Designing a minibinder against 6-carboxy-5,6,7,8-tetrahydropterin synthase

The binder covers a surface of 6-carboxy-5,6,7,8-tetrahydropterin synthase from Clostridia made of strands, neighbouring loops and a little helix. The patch is largely polar, mixing histidines, threonines and charged residues with an isoleucine and a tyrosine. Every structure and binding effect described here is computed, not measured.

Target sequence: MKIGKVGISKVFTFDSAHHLNDYQGKCKNIHGHTYKLEVTLKGIPDKKGFVIDFHDLDDIIENQVLSKIDHKYLNELFDFNPTCEMLGLWLWDEILKKISDLDLSLEKLVLWETPTSYITIDKKDME

Starting binder, 63 residues: QKIIEAKTPEEALDLAKKYAKELGADKLEKLDGSEGNSIMFLVKNYIFYVTKKKPRLVIYPLR

Predicted structure:
């Protein structure tokens, strides 16, 4: 059997609030979303057949990245306007940092702001 | 922020009503947004997240 690179994907959710207008009035226009995040990594399966154990992936994404934004007010966390696009770029950078010691590549990120609206980031566009 | 565990989503909502009343709010103002894992409220200077899968009340203070 020829062993090559395999892409793996997993979906996560988190809840955050934000506002997006330039007006800095308190509490007006605050929105809440349940975001859905799909992460795609690629690597060569190890001797046991794993690209990464899904439990290890869960720990990285949920406990080390999403914990920083889940049940938070994003505008207090970030200097940028926390649109879906900008939050997606931040997530890309955070995930990339957390997997930097692993022999894996971050290939794709999909972030859904609503059940019907999403953004996509591909590795080729971040190079 | 403060996290209060609950046994059911209904209990988490009851806790939200209790804490909102203690803060002097007459009712829970639901935030605009999509449906999802949490119901989100604005209560005075706080955001309340009432979660369903792991029932809890999360109280996030606004600056």
């Amino acid at each position: 059997m020829k062993i090559g690179k395999v892409g793996i994907s997993k979906v996560f959710t988190f809840d955050s609030a934000h506002h997006l207008n330039d007006y800095q009035g308190k509490c007006k226009n605050i929105h809440g979303h349940t975001y859905k995040l799909e992460v795609t990594l690629k690597g060569i399966p190890d001797k046991k057949g794993f690209v990464i154990d899904f439990h290890d992936l869960d720990d990285i994404i949920e406990n080390q990245v999403l914990s920083k934004i889940d049940h938070k007010y994003l505008n207090e966390l970030f200097d940028f306007n926390p649109t879906c696009e900008m939050l997606g770029l931040w997530l890309w950078d955070e995930i990339l940092k957390k997997i930097s010691d692993l022999d894996l590549s971050l290939e794709k990120l999909v972030l859904w702001e609503t059940p019907t609206s999403y953004i996509t980031i591909d590795k080729k566009d971040m190079e | 922020q403060k996290i209060i565990e609950a046994k059911t989503p209904e209990e988490a909502l009851d806790l939200a009503k209790k804490y909102a009343k203690e803060l002097g709010a007459d009712k829970l103002e639901k935030l605009d947004g999509s449906e999802g894992n949490s119901i989100m409220f604005l209560v005075k200077n706080y955001i309340f997240y009432v979660t369903k899968k792991k029932p809890r009340l999360v109280i996030y203070p606004l600056r």

Each step changes the parent, meaning the best design so far. Changes are always to the binder and carry forward only when the result becomes the new parent.

Step 1. S34Y, N37Y, K44Y and Y49S come together. Binder Tyr49 rests against target Asp15 and His71 and hydrogen-bonds to the backbone of Ala17 and Lys72. Binder Asn37 bonds to target Thr13 and Thr34, while binder Ser34 and Lys44 contribute little contact. The design is predicted to bind more weakly. It has no reliable placement, so the cause is unclear, though losing the ring at 49 may contribute.

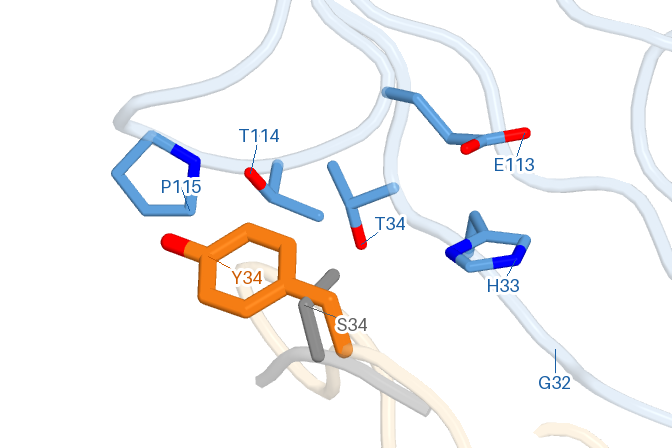
S34Y near target Gly32, His33, Thr34 and Pro115, with the old side chain gray, the new one orange and target residues blue. Each close-up shows one of several predicted models, with close polar atoms joined by dashes; the text counts only contacts that most of the models share.

Step 2. The changes are G36L, N37H, V58D and L62V. Binder Gly36 and Asn37 lie by target Thr34, binder Val58 meets target His71, and binder Leu62 touches target Ile30 and Tyr73. By the model, binding becomes less likely. No dependable complex emerges, and the loss cannot be assigned to any one change.

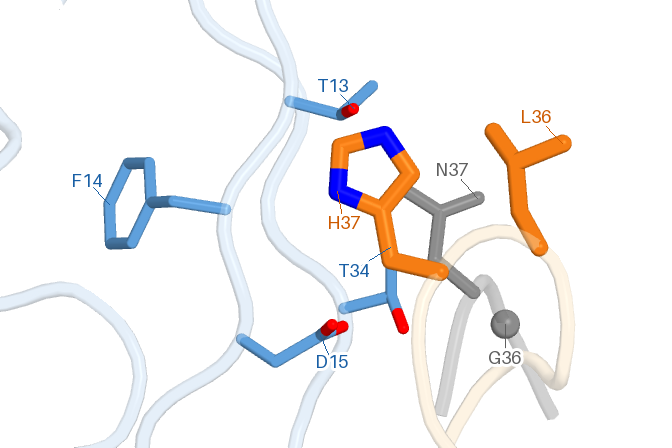
N37H and G36L beside target Thr13, Phe14, Asp15 and Thr34.

Step 3. L31F and E35T alter a binder loop, where Leu31 leans on target Ile30 and Glu35 grazes target Thr34 and Pro115. Weaker binding is predicted. The binder's position is too uncertain for contacts to explain why.

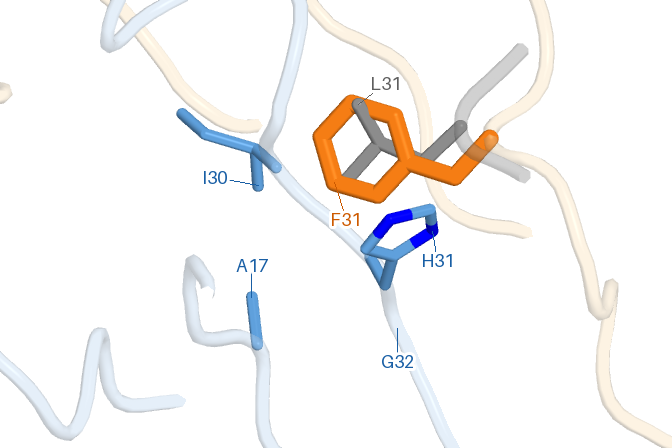
L31F with target Ala17, Ile30, His31 and Gly32.

Step 4. E35R, M40R, Y49W and Y60R replace the peripheral Glu35 and three strand residues. Binder Met40 covers target Asp15, Gly32 and His33, binder Tyr49 lies on target Asp15 and His71, and binder Tyr60 meets target Lys72, Tyr73 and Glu76. The model finds this design far less likely to bind. It cannot place the binder with confidence; so much added charge and bulk may disrupt the contact face.

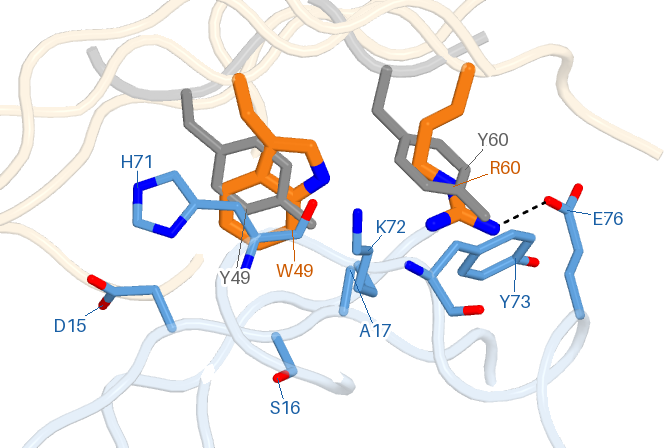
Y49W and Y60R among target Asp15, His71, Lys72, Tyr73 and Glu76.

Step 5. T51D replaces a threonine on the binder's third strand that rests against target His71. The design is predicted to bind much more tightly and becomes the parent. Asp51 hydrogen-bonds to that histidine, and binder Tyr49 gains contact with target Ser16. A carboxylate is a good partner for a histidine NH, which probably outweighs repulsion from nearby target Asp15.

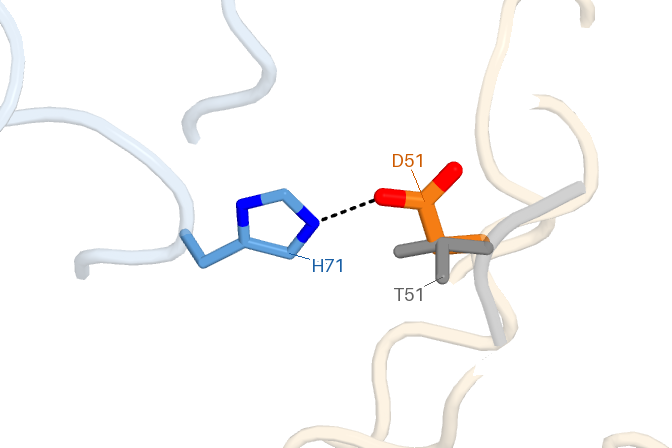
T51D beside target His71.

Step 6. S34Y and G36K enlarge two loop residues. Binder Ser34 shares a backbone hydrogen bond with target Gly32, and binder Gly36 just brushes target Thr34. Predicted binding is essentially unchanged, so the parent stays. Both new residues touch and make backbone bonds with target Thr34, and the tyrosine also reaches target Thr114 and Pro115. These extra contacts bring no evident benefit.

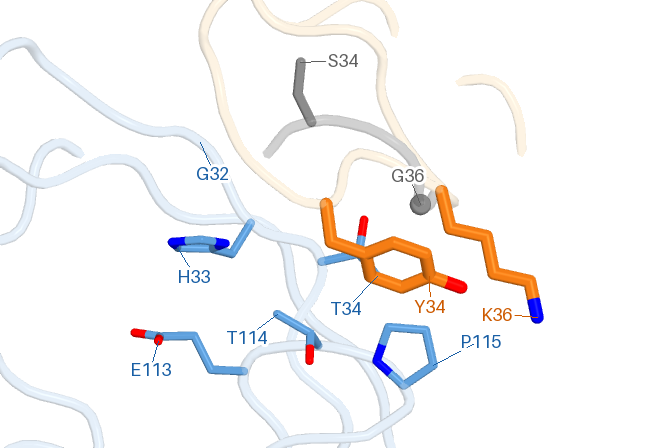
S34Y and G36K near target Gly32, Thr34, Thr114 and Pro115, with the old binder laid onto the new pose.

Step 7. Y49F removes the hydroxyl from a tyrosine that bonds to the backbone of target Ala17 and Lys72, and L62K replaces a leucine touching target Tyr73. Tighter binding is predicted, and both changes carry forward. Phe49 lies against target Asp15, Ser16, His71 and Lys72, while binder Lys62 spans target Ile30 and Tyr73. Binder Gln1, Met40 and Ile47 also gain contacts. The face may settle more closely, but neither change is tested alone.

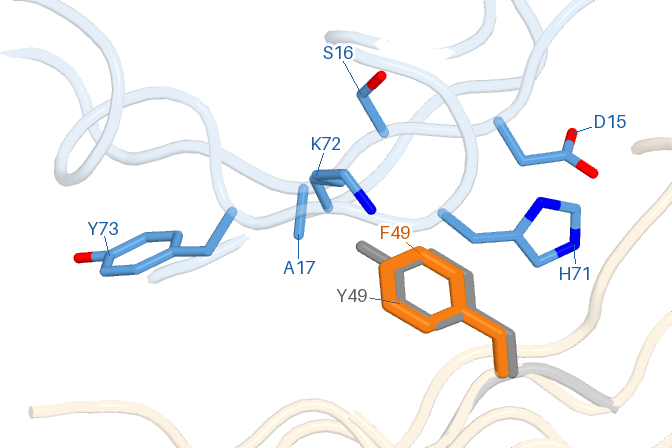
Y49F among target Asp15, Ser16, Ala17, His71 and Lys72.

Step 8. V58R changes the fourth-strand valine that sits against target His71. The result is predicted to bind far more weakly. Arg58 still touches the histidine, but binder Gln1, Ile47 and Phe49 lose their contacts with target Lys72, Ala17 and Asp15, respectively. The long, charged side chain probably pushes neighbouring parts of the interface out of place.

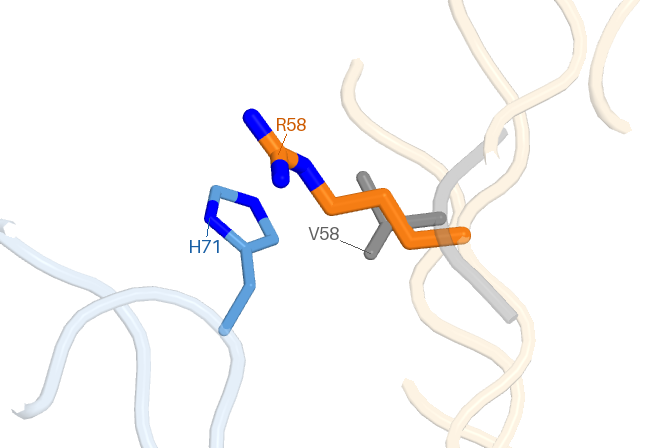
V58R beside target His71.

Step 9. This step combines Y19L, N37D, V58T and K62I. Binder Tyr19, in the helix, has no lasting target contact; Asn37 bonds to target Thr13 and Thr34, binder Val58 meets target His71, and binder Lys62 touches target Ile30 and Tyr73. Binding is less likely, by the model. Asp37 keeps its bonds but sits near the like charge of target Asp15, binder Thr58 stays on the histidine, and binder Ile62 misses target Ile30. The lost contact or the added polarity could be responsible.

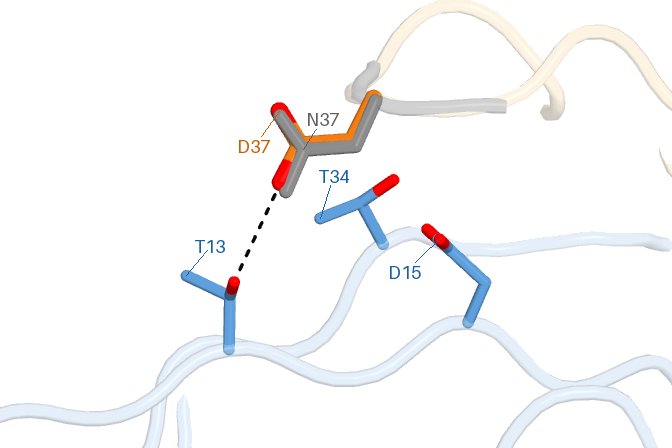
N37D with target Thr13, Asp15 and Thr34.

Step 10. S38H replaces a second-strand serine that hydrogen-bonds to target Asp15. Much weaker binding is predicted. His38 bonds to both target Asp15 and His71, yet binder Asn37 loses its bonds to target Thr13 and Thr34, and binder Gln1 its bond to the backbone of target His71. Fitting in the larger ring seems to cost more than its own contacts return.

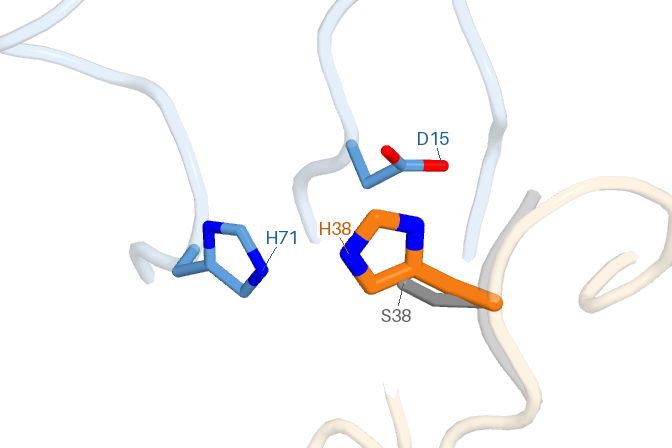
S38H with target Asp15 and His71.

Step 11. I47F and R63K are paired. Binder Ile47, on the third strand, touches target Ala17 and Tyr73, and the binder's terminal Arg63 bonds through its backbone to target Glu76. The pair is predicted to bind more weakly. Lys63 keeps that bond, and Phe47 additionally reaches target Ile30, but binder Lys62 loses that isoleucine and binder Tyr60 no longer rests on target Glu76. The new ring may crowd its neighbours.

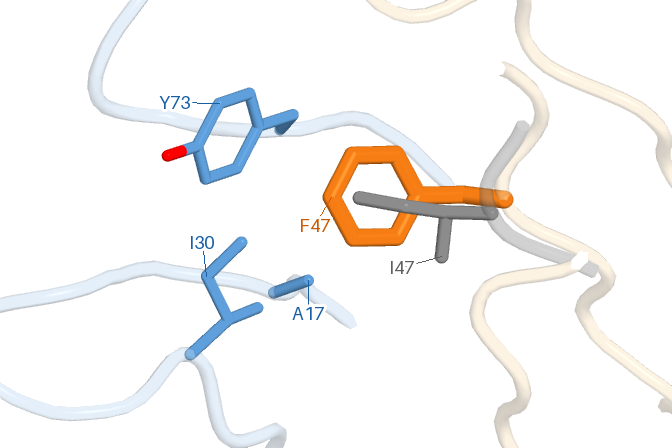
I47F among target Ala17, Ile30 and Tyr73.

Step 12. R56K exchanges a fourth-strand arginine that only skims target Asp70 and His71. The model rates binding about as likely as before, and the parent is retained. Lys56 just grazes the histidine, and binder Gln1 loses its bond to that residue's backbone. Keeping the same charge at the rim probably alters little.

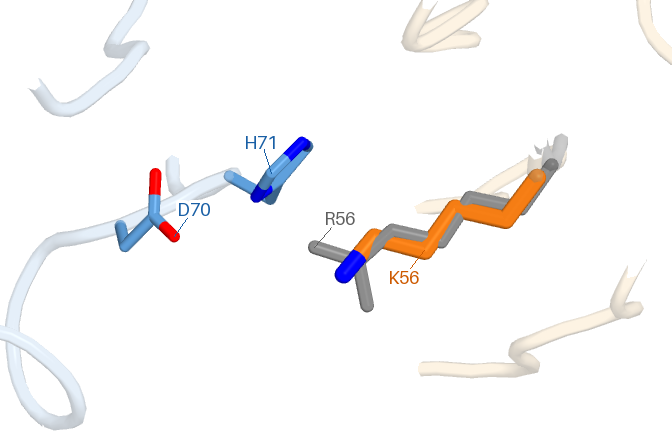
R56K near target Asp70 and His71.

Step 13. L31M, S38T, F49L and R63L range across the interface. Binder Leu31 touches target Ile30 and His31, binder Ser38 and Phe49 both meet target Asp15, and binder Arg63 bonds to target Glu76. This design is far less likely to bind, by the model. No trustworthy pose results; losing the broad aromatic contact at 49 is one possible cause among several.

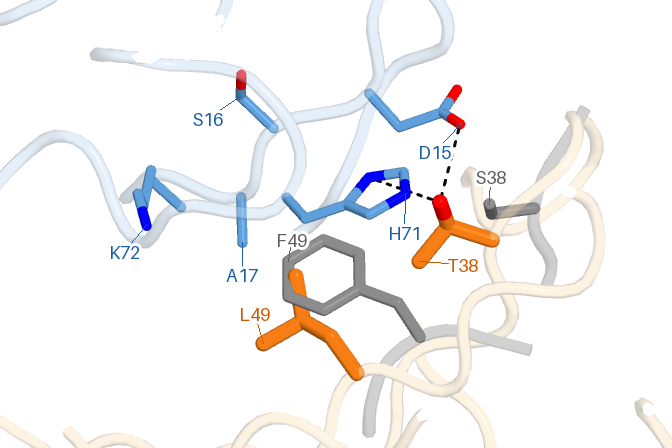
F49L and S38T with target Asp15, Ser16, His71 and Lys72.

Step 14. The changes are I3T, D32P, N37D and R63Q. Binder Ile3 makes no regular contact, Asp32 pairs backbones with target Gly32, binder Asn37 bonds to target Thr13 and Thr34, and binder Arg63 to target Glu76. Predicted binding is tighter, making this the parent. Those bonds persist, while binder Pro32 adds contact with target His31, binder Gln63 rests on target Glu76, and binder Lys53 bonds to target Thr13. Proline may steady the loop, though credit cannot be divided. N37D also appears in step 9, so its own effect is unresolved.

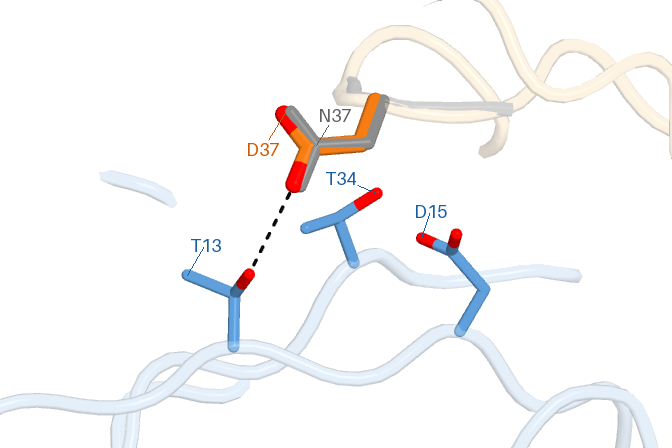
N37D beside target Thr13, Asp15 and Thr34.

Step 15. S38T alters the serine bonded to target Asp15, and Y60D the tyrosine lying along target Lys72, Tyr73 and Glu76. The prediction is for far weaker binding. Asp60 touches target Lys72 and bonds to the backbone of target Tyr73 but loses Glu76. Binder Thr38 keeps the serine's contacts, although neighbouring Asp37 loses its bond to target Thr13. Trading a ring for a negative charge near a glutamate is a likely cost, and the extra methyl at 38 may add to it.

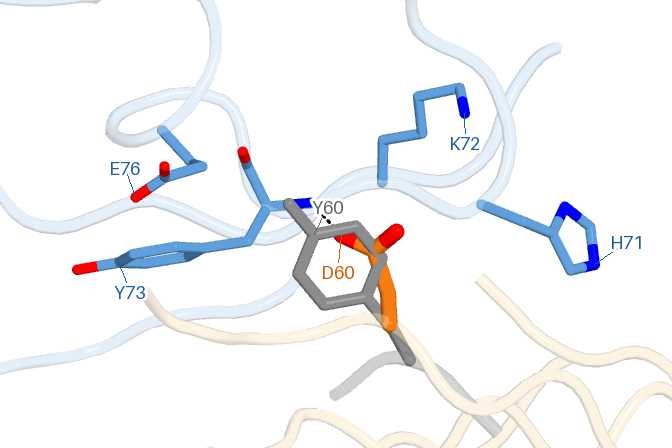
Y60D among target His71, Lys72, Tyr73 and Glu76.

Step 16. P32T and L42Y come together. Binder Pro32 rests on target His31 and pairs backbones with target Gly32, while binder Leu42 scarcely reaches target Ile30. By the model, binding is much less likely. Thr32 keeps the backbone bond and hydrogen-bonds to the histidine, and binder Tyr42 contacts target Ile30, but binder Met40 loses target Ser16. A looser loop or extra bulk on the strand could explain the drop.

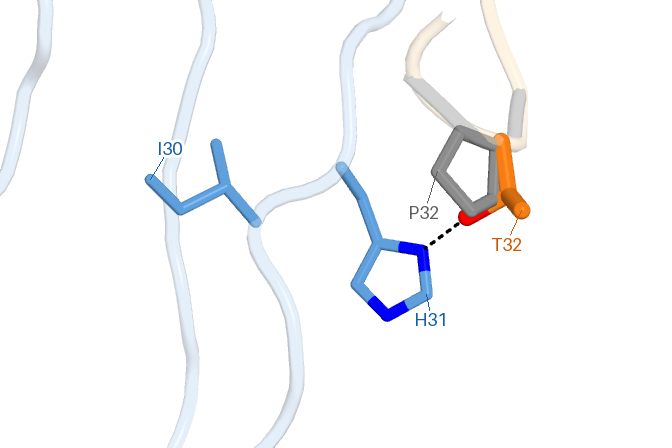
P32T beside target Ile30 and His31.

The best design comes from step 14 and carries I3T, D32P, N37D, Y49F, T51D, L62K and R63Q. It is predicted to bind far more tightly than the start, with a confidently modelled interface.

Final sequence: QKTIEAKTPEEALDLAKKYAKELGADKLEKLPGSEGDSIMFLVKNYIFFVDKKKPRLVIYPKQ

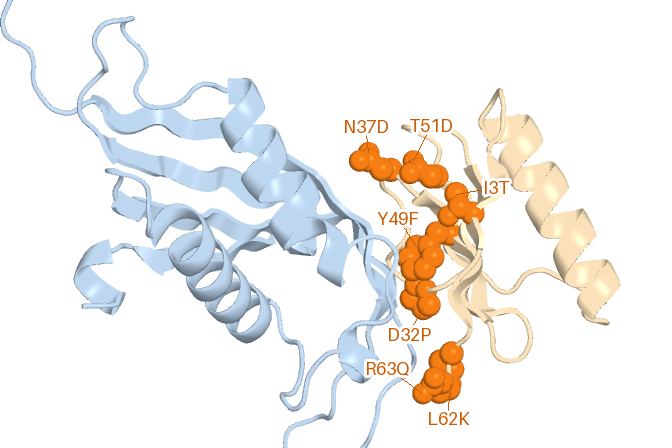
The final complex, with the target pale blue, the binder pale orange and side chains that differ from the start as orange spheres.

The predictions favor a binder that surrounds target His71 and Asp15 with closely fitting side chains. The clearest preference is for aspartate at binder position 51, hydrogen-bonded to the histidine. Single changes also support a small serine at 38 over histidine, and a compact, nonpolar valine at 58 over arginine.

Evidence from combined changes is less direct. It favors phenylalanine at 49, tyrosine at 60 along target Lys72, Tyr73 and Glu76, and proline at 32 against target His31. The best design also keeps nonpolar Leu31, Met40 and Ile47, with a long lysine at 62 reaching target Ile30 and Tyr73. The predictions argue against stripping the rings from 49 and 60 or adding bulk on the contacting strands, where a new contact can come at the expense of existing ones.